# Reading a minibinder interface on a YCII-related protein

A phenylalanine in a target loop meets both helices of a 70-residue minibinder. The target is a YCII-related domain-containing protein from Corynebacterium.

Target sequence: MSKTIIVRTEIEIPGHPTAIHIAEMQELPPSEAQGGVQMCKMQRIIELAGTAEGDVVTGAGVIGGSNFQLNNEPNEVVPHPDTYADFPDIKAVVISAETFEGLWLEAGAKFPGLN

Starting binder: QRKLRRLIAKFLFLHALWVLKDPLDKEATIAIVKRRMDQVKRFFEKYGIELDQEEYDKVEERLEEYKRRQ

A model of the two together, with the target as the first chain:
């Protein structure tokens, strides 16, 4: 069974702004697991910066396609976000497709080659 | 699988490499990176996945280079 989830991840770095990422990913089947860790295939990525008026899109990309102002090379496959709980400086929460698509529209307006 | 281990390590080390690229305070930077290296090592141990030594060594080398700077 293949399921798509969208995860907002905040990484706290002392002395730095919080790194905020949103990733659309497809859960891979148990046959793809590594050491009991479920893997996910990355699809779309948004990077955000927090402001007094809310989070704003600063970068975005599509796996296998165009990338714009992403701080890090997008990973094609990542461990399931449930494992992020092992890292006390990482907070992750599943968000709705509606919320993601709103941010994706903002990204598309900022980076016309994205779509 | 070596490809998947490498992808896991690359993902988990992104934060440490970013801190080394844009450091603020030298002692804090060293502490953050060392802590992340220990956390990643424990992750691989916890799940019985062989640590991707190539990625670990790259981060360690970057940390040692950073420590030698004035």
């Amino acid at each position: 069974m293949s399921k798509t989830i969208i995860v907002r991840t905040e990484i706290e770095i002392p002395g730095h702004p919080t790194a905020i990422h949103i990733a659309e990913m497809q859960e891979l089947p148990p046959s793809e697991a590594q050491g009991g860790v479920q893997m996910c295939k990355m699809q779309r990525i948004i990077e955000l910066a927090g402001t007094a008026e809310g989070d704003v899109v600063t970068g975005a990309g599509v796996i296998g396609g165009s990338n714009f102002q992403l701080n890090n090379e997008p990973n094609e496959v990542v461990p399931h976000p449930d494992t992020y709980a092992d890292f006390p400086d990482i907070k992750a929460v599943v968000i709705s497709a509606e919320t993601f698509e709103g941010l994706w529209l903002e990204a598309g307006a900022k980076f016309p080659g994205l779509n | 699988q070596r490809k998947l281990r490498r992808l896991i390590a690359k993902f988990l080390f992104l934060h440490a490499l970013w801190v080394l690229k844009d450091p603020l305070d030298k002692e804090a930077t060293i502490a953050i990176v060392k802590r992340r290296m220990d956390q990643v090592k424990r992750f691989f141990e916890k799940y019985g996945i062989e640590l991707d030594q190539e990625e670990y060594d790259k981060v360690e080398e970057r940390l040692e280079e950073y420590k030698r700077r004035q």

That phenylalanine, F87, belongs to a site built from loops, strands and helical residues. Every structure and binding effect described here comes from computation, not measurement. Substitutions always refer to the binder, and each variant is made from and compared with the template, the best design so far.

## Helix 1 and the residues packed alongside it

Q: What does Q1S do at the binder's N-terminus?

A: Predicted affinity holds steady, and the template stays. Glutamine only grazes target Q34, while serine hydrogen-bonds to it through the backbone, apparently to little effect.

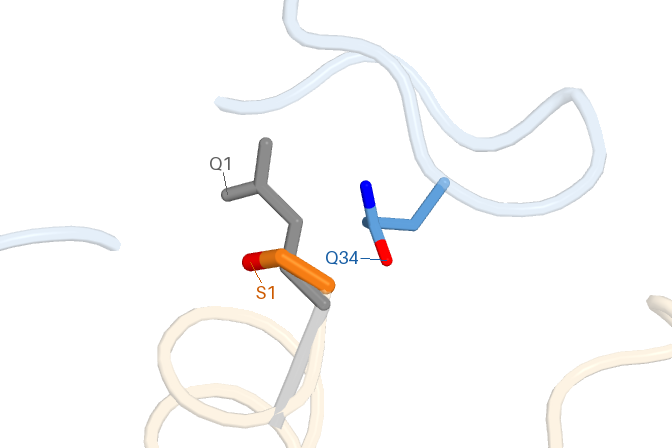
Q1S beside target Q34, with the old side chain gray, the new one orange and the target blue. Only one of the repeated predictions is pictured each time, with dashes for its possible hydrogen bonds; the text follows the consensus of the predictions, so the two can differ.

Q: How does L4F, early in helix 1, fare?

A: It is predicted to be harmless, but is not kept. Leucine rests against target Q34; phenylalanine also reaches M39 and V77, yet the broader contact brings no clear gain.

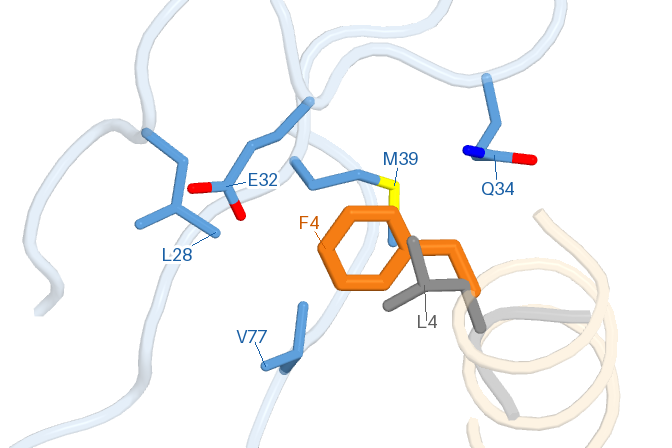
L4F with target Q34, M39 and V77.

Q: What follows from L12F/L14Q, farther along the helix?

A: Predicted affinity rises sharply, and this variant becomes the template. Where leucine met only target F87, binder F12 also reaches P79, Y84 and I90. Binder Q14 still touches target N72 and adds a hydrogen bond to the E73 backbone. Fuller hydrophobic packing and the polar link may both contribute, but this pair cannot separate them.

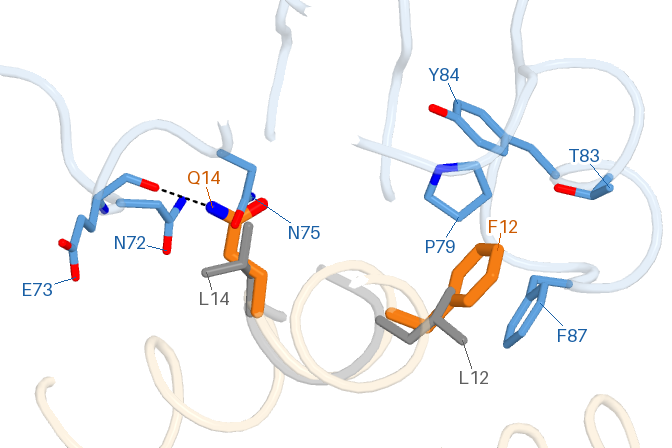
L12F/L14Q with target N72, E73, P79, Y84 and F87.

Q: What about Q14M/I49K, in helix 1 and the loop after helix 2?

A: The pair is predicted to diminish binding and is dropped. Methionine stays against target N72 but lacks the amide to bond with E73. Lysine touches target Q34 and G35, as isoleucine did. The missing bond is a plausible cause, though the new charge may also matter.

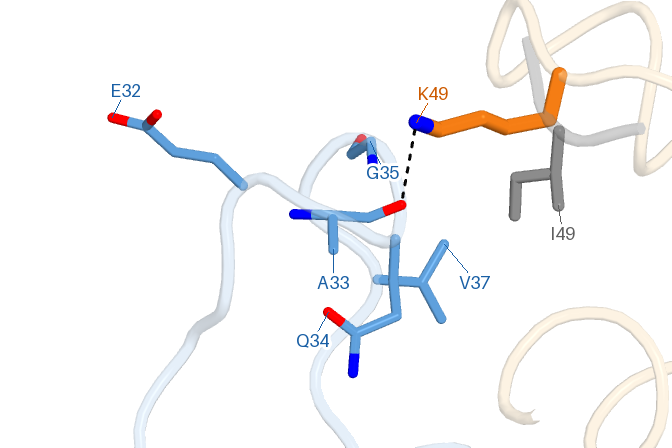
I49K near target Q34, G35 and V37.

Q: What happens with F11N/F43S, one substitution in each helix?

A: This is predicted to be severely damaging. In the template, binder F11 lies against target V78, P79 and Y84, and binder F43 against V37, T83, D86 and F87. Small polar residues probably cannot replace that packing, but the variant cannot be placed reliably, so its contacts are unknown.

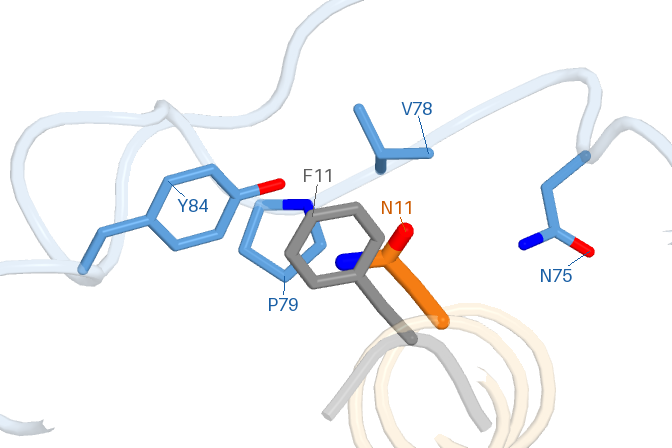
F11N with target V78, P79 and Y84.

Q: And the adjacent substitutions F11I/F12Y?

A: Predicted affinity falls steeply, again without a trustworthy binding geometry. Both original rings contact target P79 and Y84. Branched isoleucine or tyrosine's hydroxyl might disturb that arrangement, but neither can be singled out.

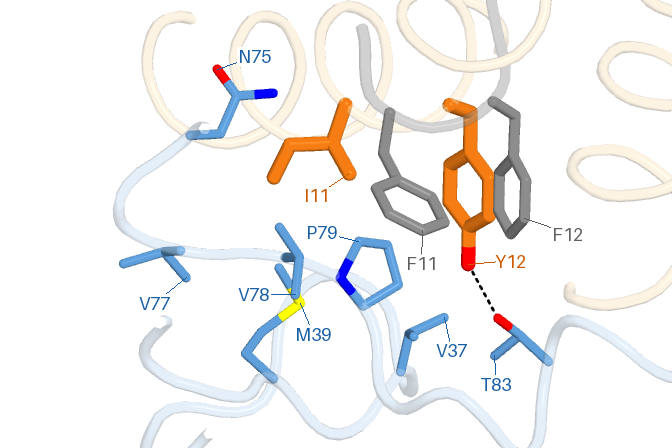
F11I/F12Y with target V78, P79 and T83.

Q: Where does F12W/Q14S lead?

A: It is predicted to destabilize the complex greatly. Tryptophan retains target P79, Y84, F87 and I90 as partners, whereas serine loses N72 and the E73 bond and merely brushes N75. The larger ring may fit awkwardly, serine may be too short, or both.

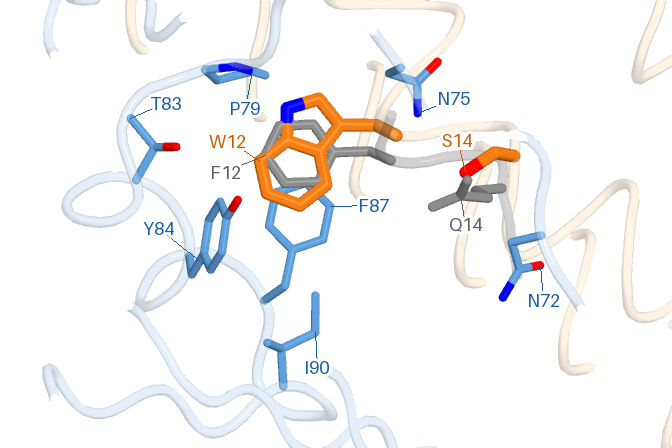
F12W/Q14S with target N72, N75, P79, Y84 and F87.

## Around the target's aromatic patch

Q: What does F43A do alone in helix 2?

A: It is predicted to be harmful. Alanine still touches target F87 but gives up V37, T83 and D86, suggesting that this surface needs a broad side chain to span it.

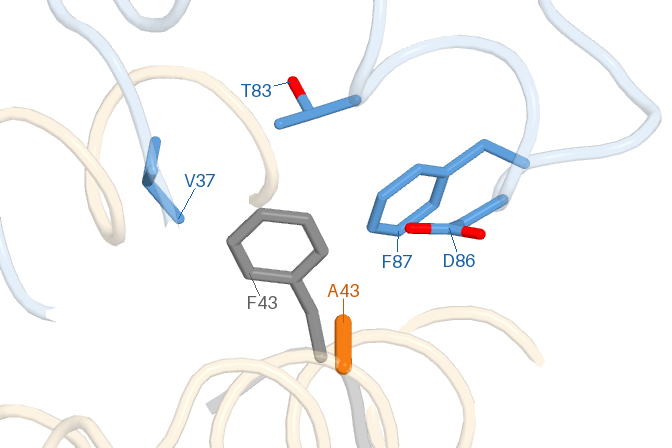
F43A with target V37, T83, D86 and F87.

Q: How does helix 1 respond to the added hydroxyl of F11Y?

A: The substitution is predicted to be tolerated, leaving the template unchanged. Tyrosine preserves the packing against target V78, P79 and Y84 and adds a hydrogen bond to Y84. That bond may only repay the cost of taking the hydroxyl out of water.

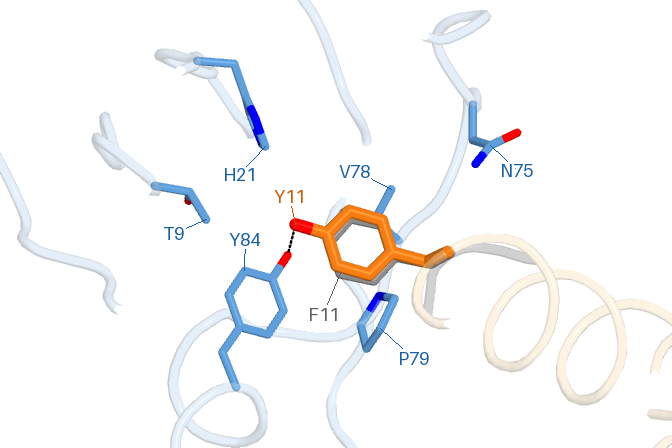
F11Y with target V78, P79 and Y84.

Q: What comes of F12M, which exchanges a ring for a flexible chain?

A: Predicted affinity falls a long way. Methionine keeps target P79 and F87 but loses Y84 and I90. Hydrophobicity alone seems insufficient here; the ring's shape probably matters too.

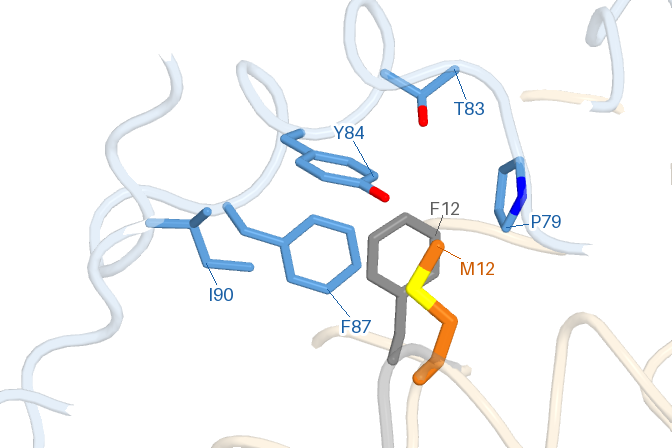
F12M with target P79, Y84, F87 and I90.

Q: What is the effect of I32Y in helix 2?

A: It is predicted to boost binding and joins the template. Isoleucine touched only target P14. Tyrosine keeps that contact and hydrogen-bonds to D89, so its length and polar tip appear to bridge two target loops. The gain comes although binder Y47 loses its bond to target D86.

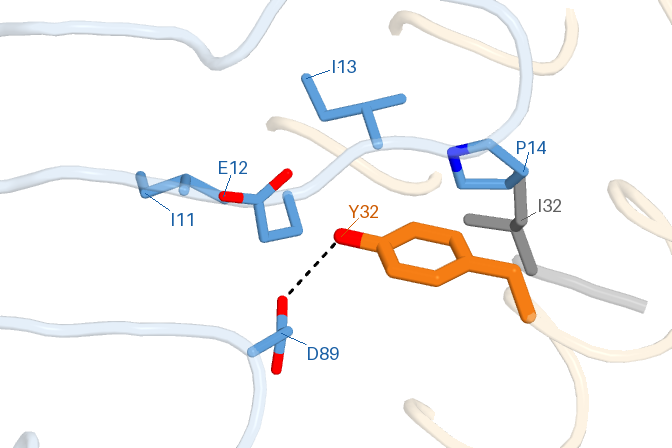
I32Y with target I13, P14 and D89.

Q: How does F12S in helix 1 compare with this template?

A: It is predicted to be very harmful. Phenylalanine lay against target P79, Y84 and F87, while serine scarcely reaches F87, probably leaving a hydrophobic hollow unfilled. Binder R36 and V40 also lose touch with target F87.

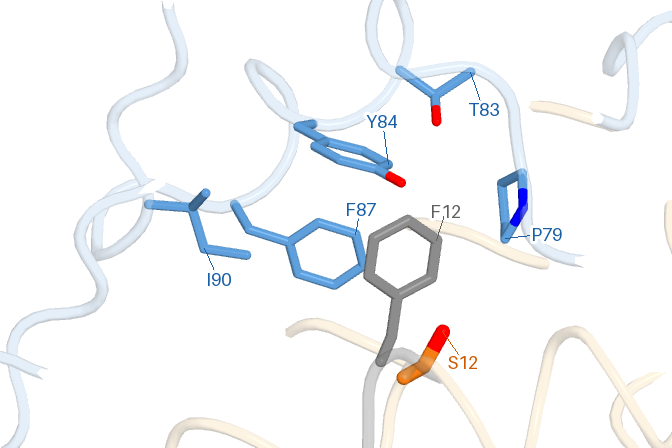
F12S with target P79, Y84 and F87.

## The flanking loops and the core between them

Q: What does D22L do in the loop between the binder's helices?

A: It is predicted to stabilize the complex and is carried forward. Aspartate only skimmed target H16, whereas leucine settles against it, plausibly offering the ring a better nonpolar surface. Binder H15 also regains target H21, and binder Y47 its bond to D86, so the benefit may not be wholly local.

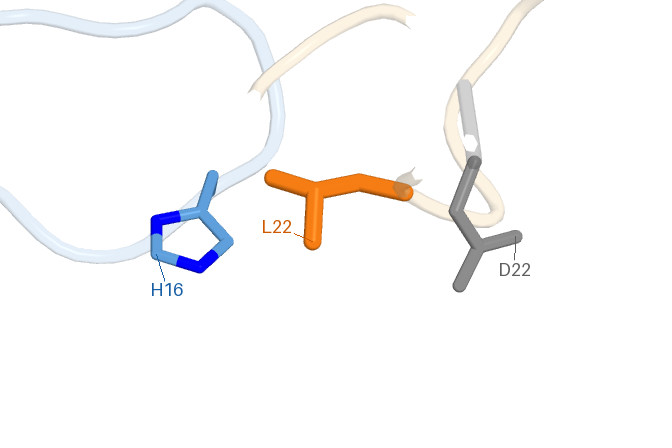
D22L beside target H16.

Q: What about Q1M/W18T, at opposite ends of helix 1?

A: Predicted affinity falls. Methionine gives up a faint contact with target Q34. Threonine trades tryptophan's packing against target I13, H16 and N71 for a hydrogen bond to N72. Losing the large ring seems the likelier cause, though neither substitution is tested alone.

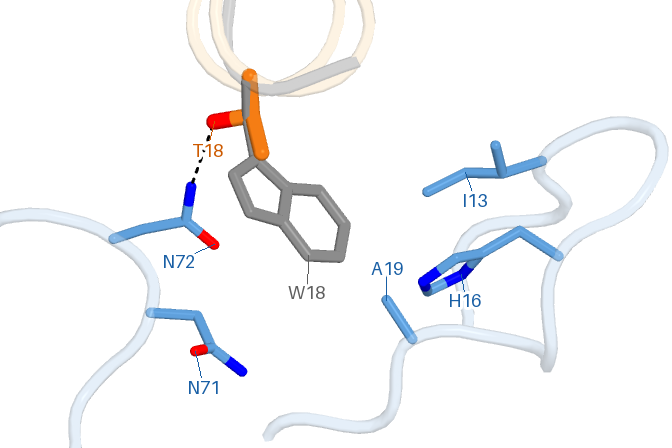
W18T with target I13, H16, N71 and N72.

Q: How does Q39E/Y47R, which adds charges to helix 2, turn out?

A: Predicted affinity barely moves, and the template stands. Glutamate keeps glutamine's contact with target F87 but sits near the like-charged D89. Arginine replaces tyrosine's packing on target V37 and hydrogen bond to D86 with a salt bridge to D86. These effects may cancel, or each may be small.

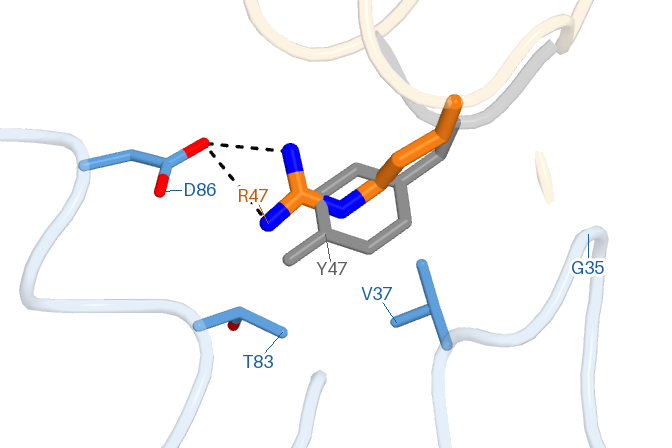
Y47R with target V37, T83 and D86.

Q: What happens when F12H puts an imidazole in helix 1?

A: It is predicted to diminish binding greatly. Histidine retains target P79 and F87 and hydrogen-bonds to T83, but loses Y84. A smaller, more polar ring seems poorly suited to these hydrophobic surroundings.

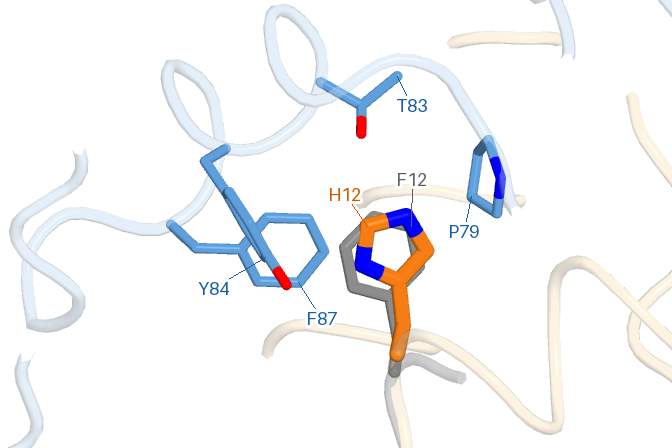
F12H with target P79, T83, Y84 and F87.

Q: And D52A, in the loop following helix 2?

A: It is predicted to be harmless and is not adopted. Neither aspartate nor alanine makes lasting contact with the target, which fits the unchanged result.

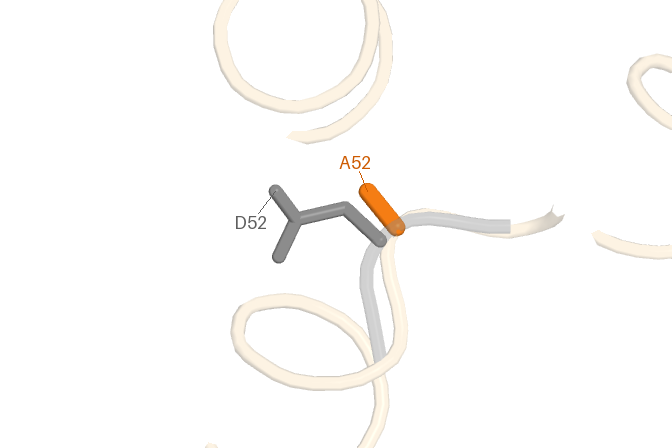
D52A, with no target residue near enough to be drawn.

## The whole interface

The best design carries L12F/L14Q/D22L/I32Y. Its predicted affinity is far above that of the start, and its interface is modelled with confidence.

Final binder: QRKLRRLIAKFFFQHALWVLKLPLDKEATIAYVKRRMDQVKRFFEKYGIELDQEEYDKVEERLEEYKRRQ

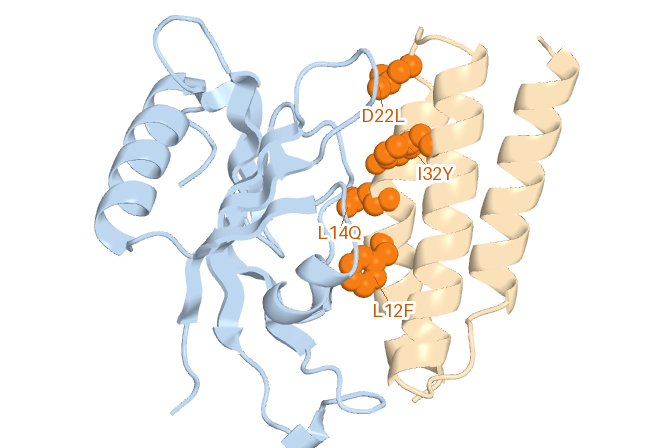
The final complex, with the target pale blue, the binder pale orange and the side chains that differ from the start as orange spheres.

The predictions favor an aromatic core against target P79, Y84 and F87. The clearest preference is phenylalanine at binder position 12, where methionine, serine and histidine each fare far worse. Position 11 accepts phenylalanine or tyrosine, and position 43 prefers phenylalanine to alanine.

Around that core, they favor tyrosine at 32 to link target P14 and D89, and leucine at 22 against target H16. Glutamine at 14, bonding to target E73 and N75, and tryptophan at 18, covering target I13, H16 and N71, also look useful, though their evidence comes only from paired substitutions.

Binder positions 1, 4, 39, 47 and 52 appear to allow some variation. What the predictions discourage is replacing the large interface rings with small or polar side chains, even when a new hydrogen bond comes in exchange.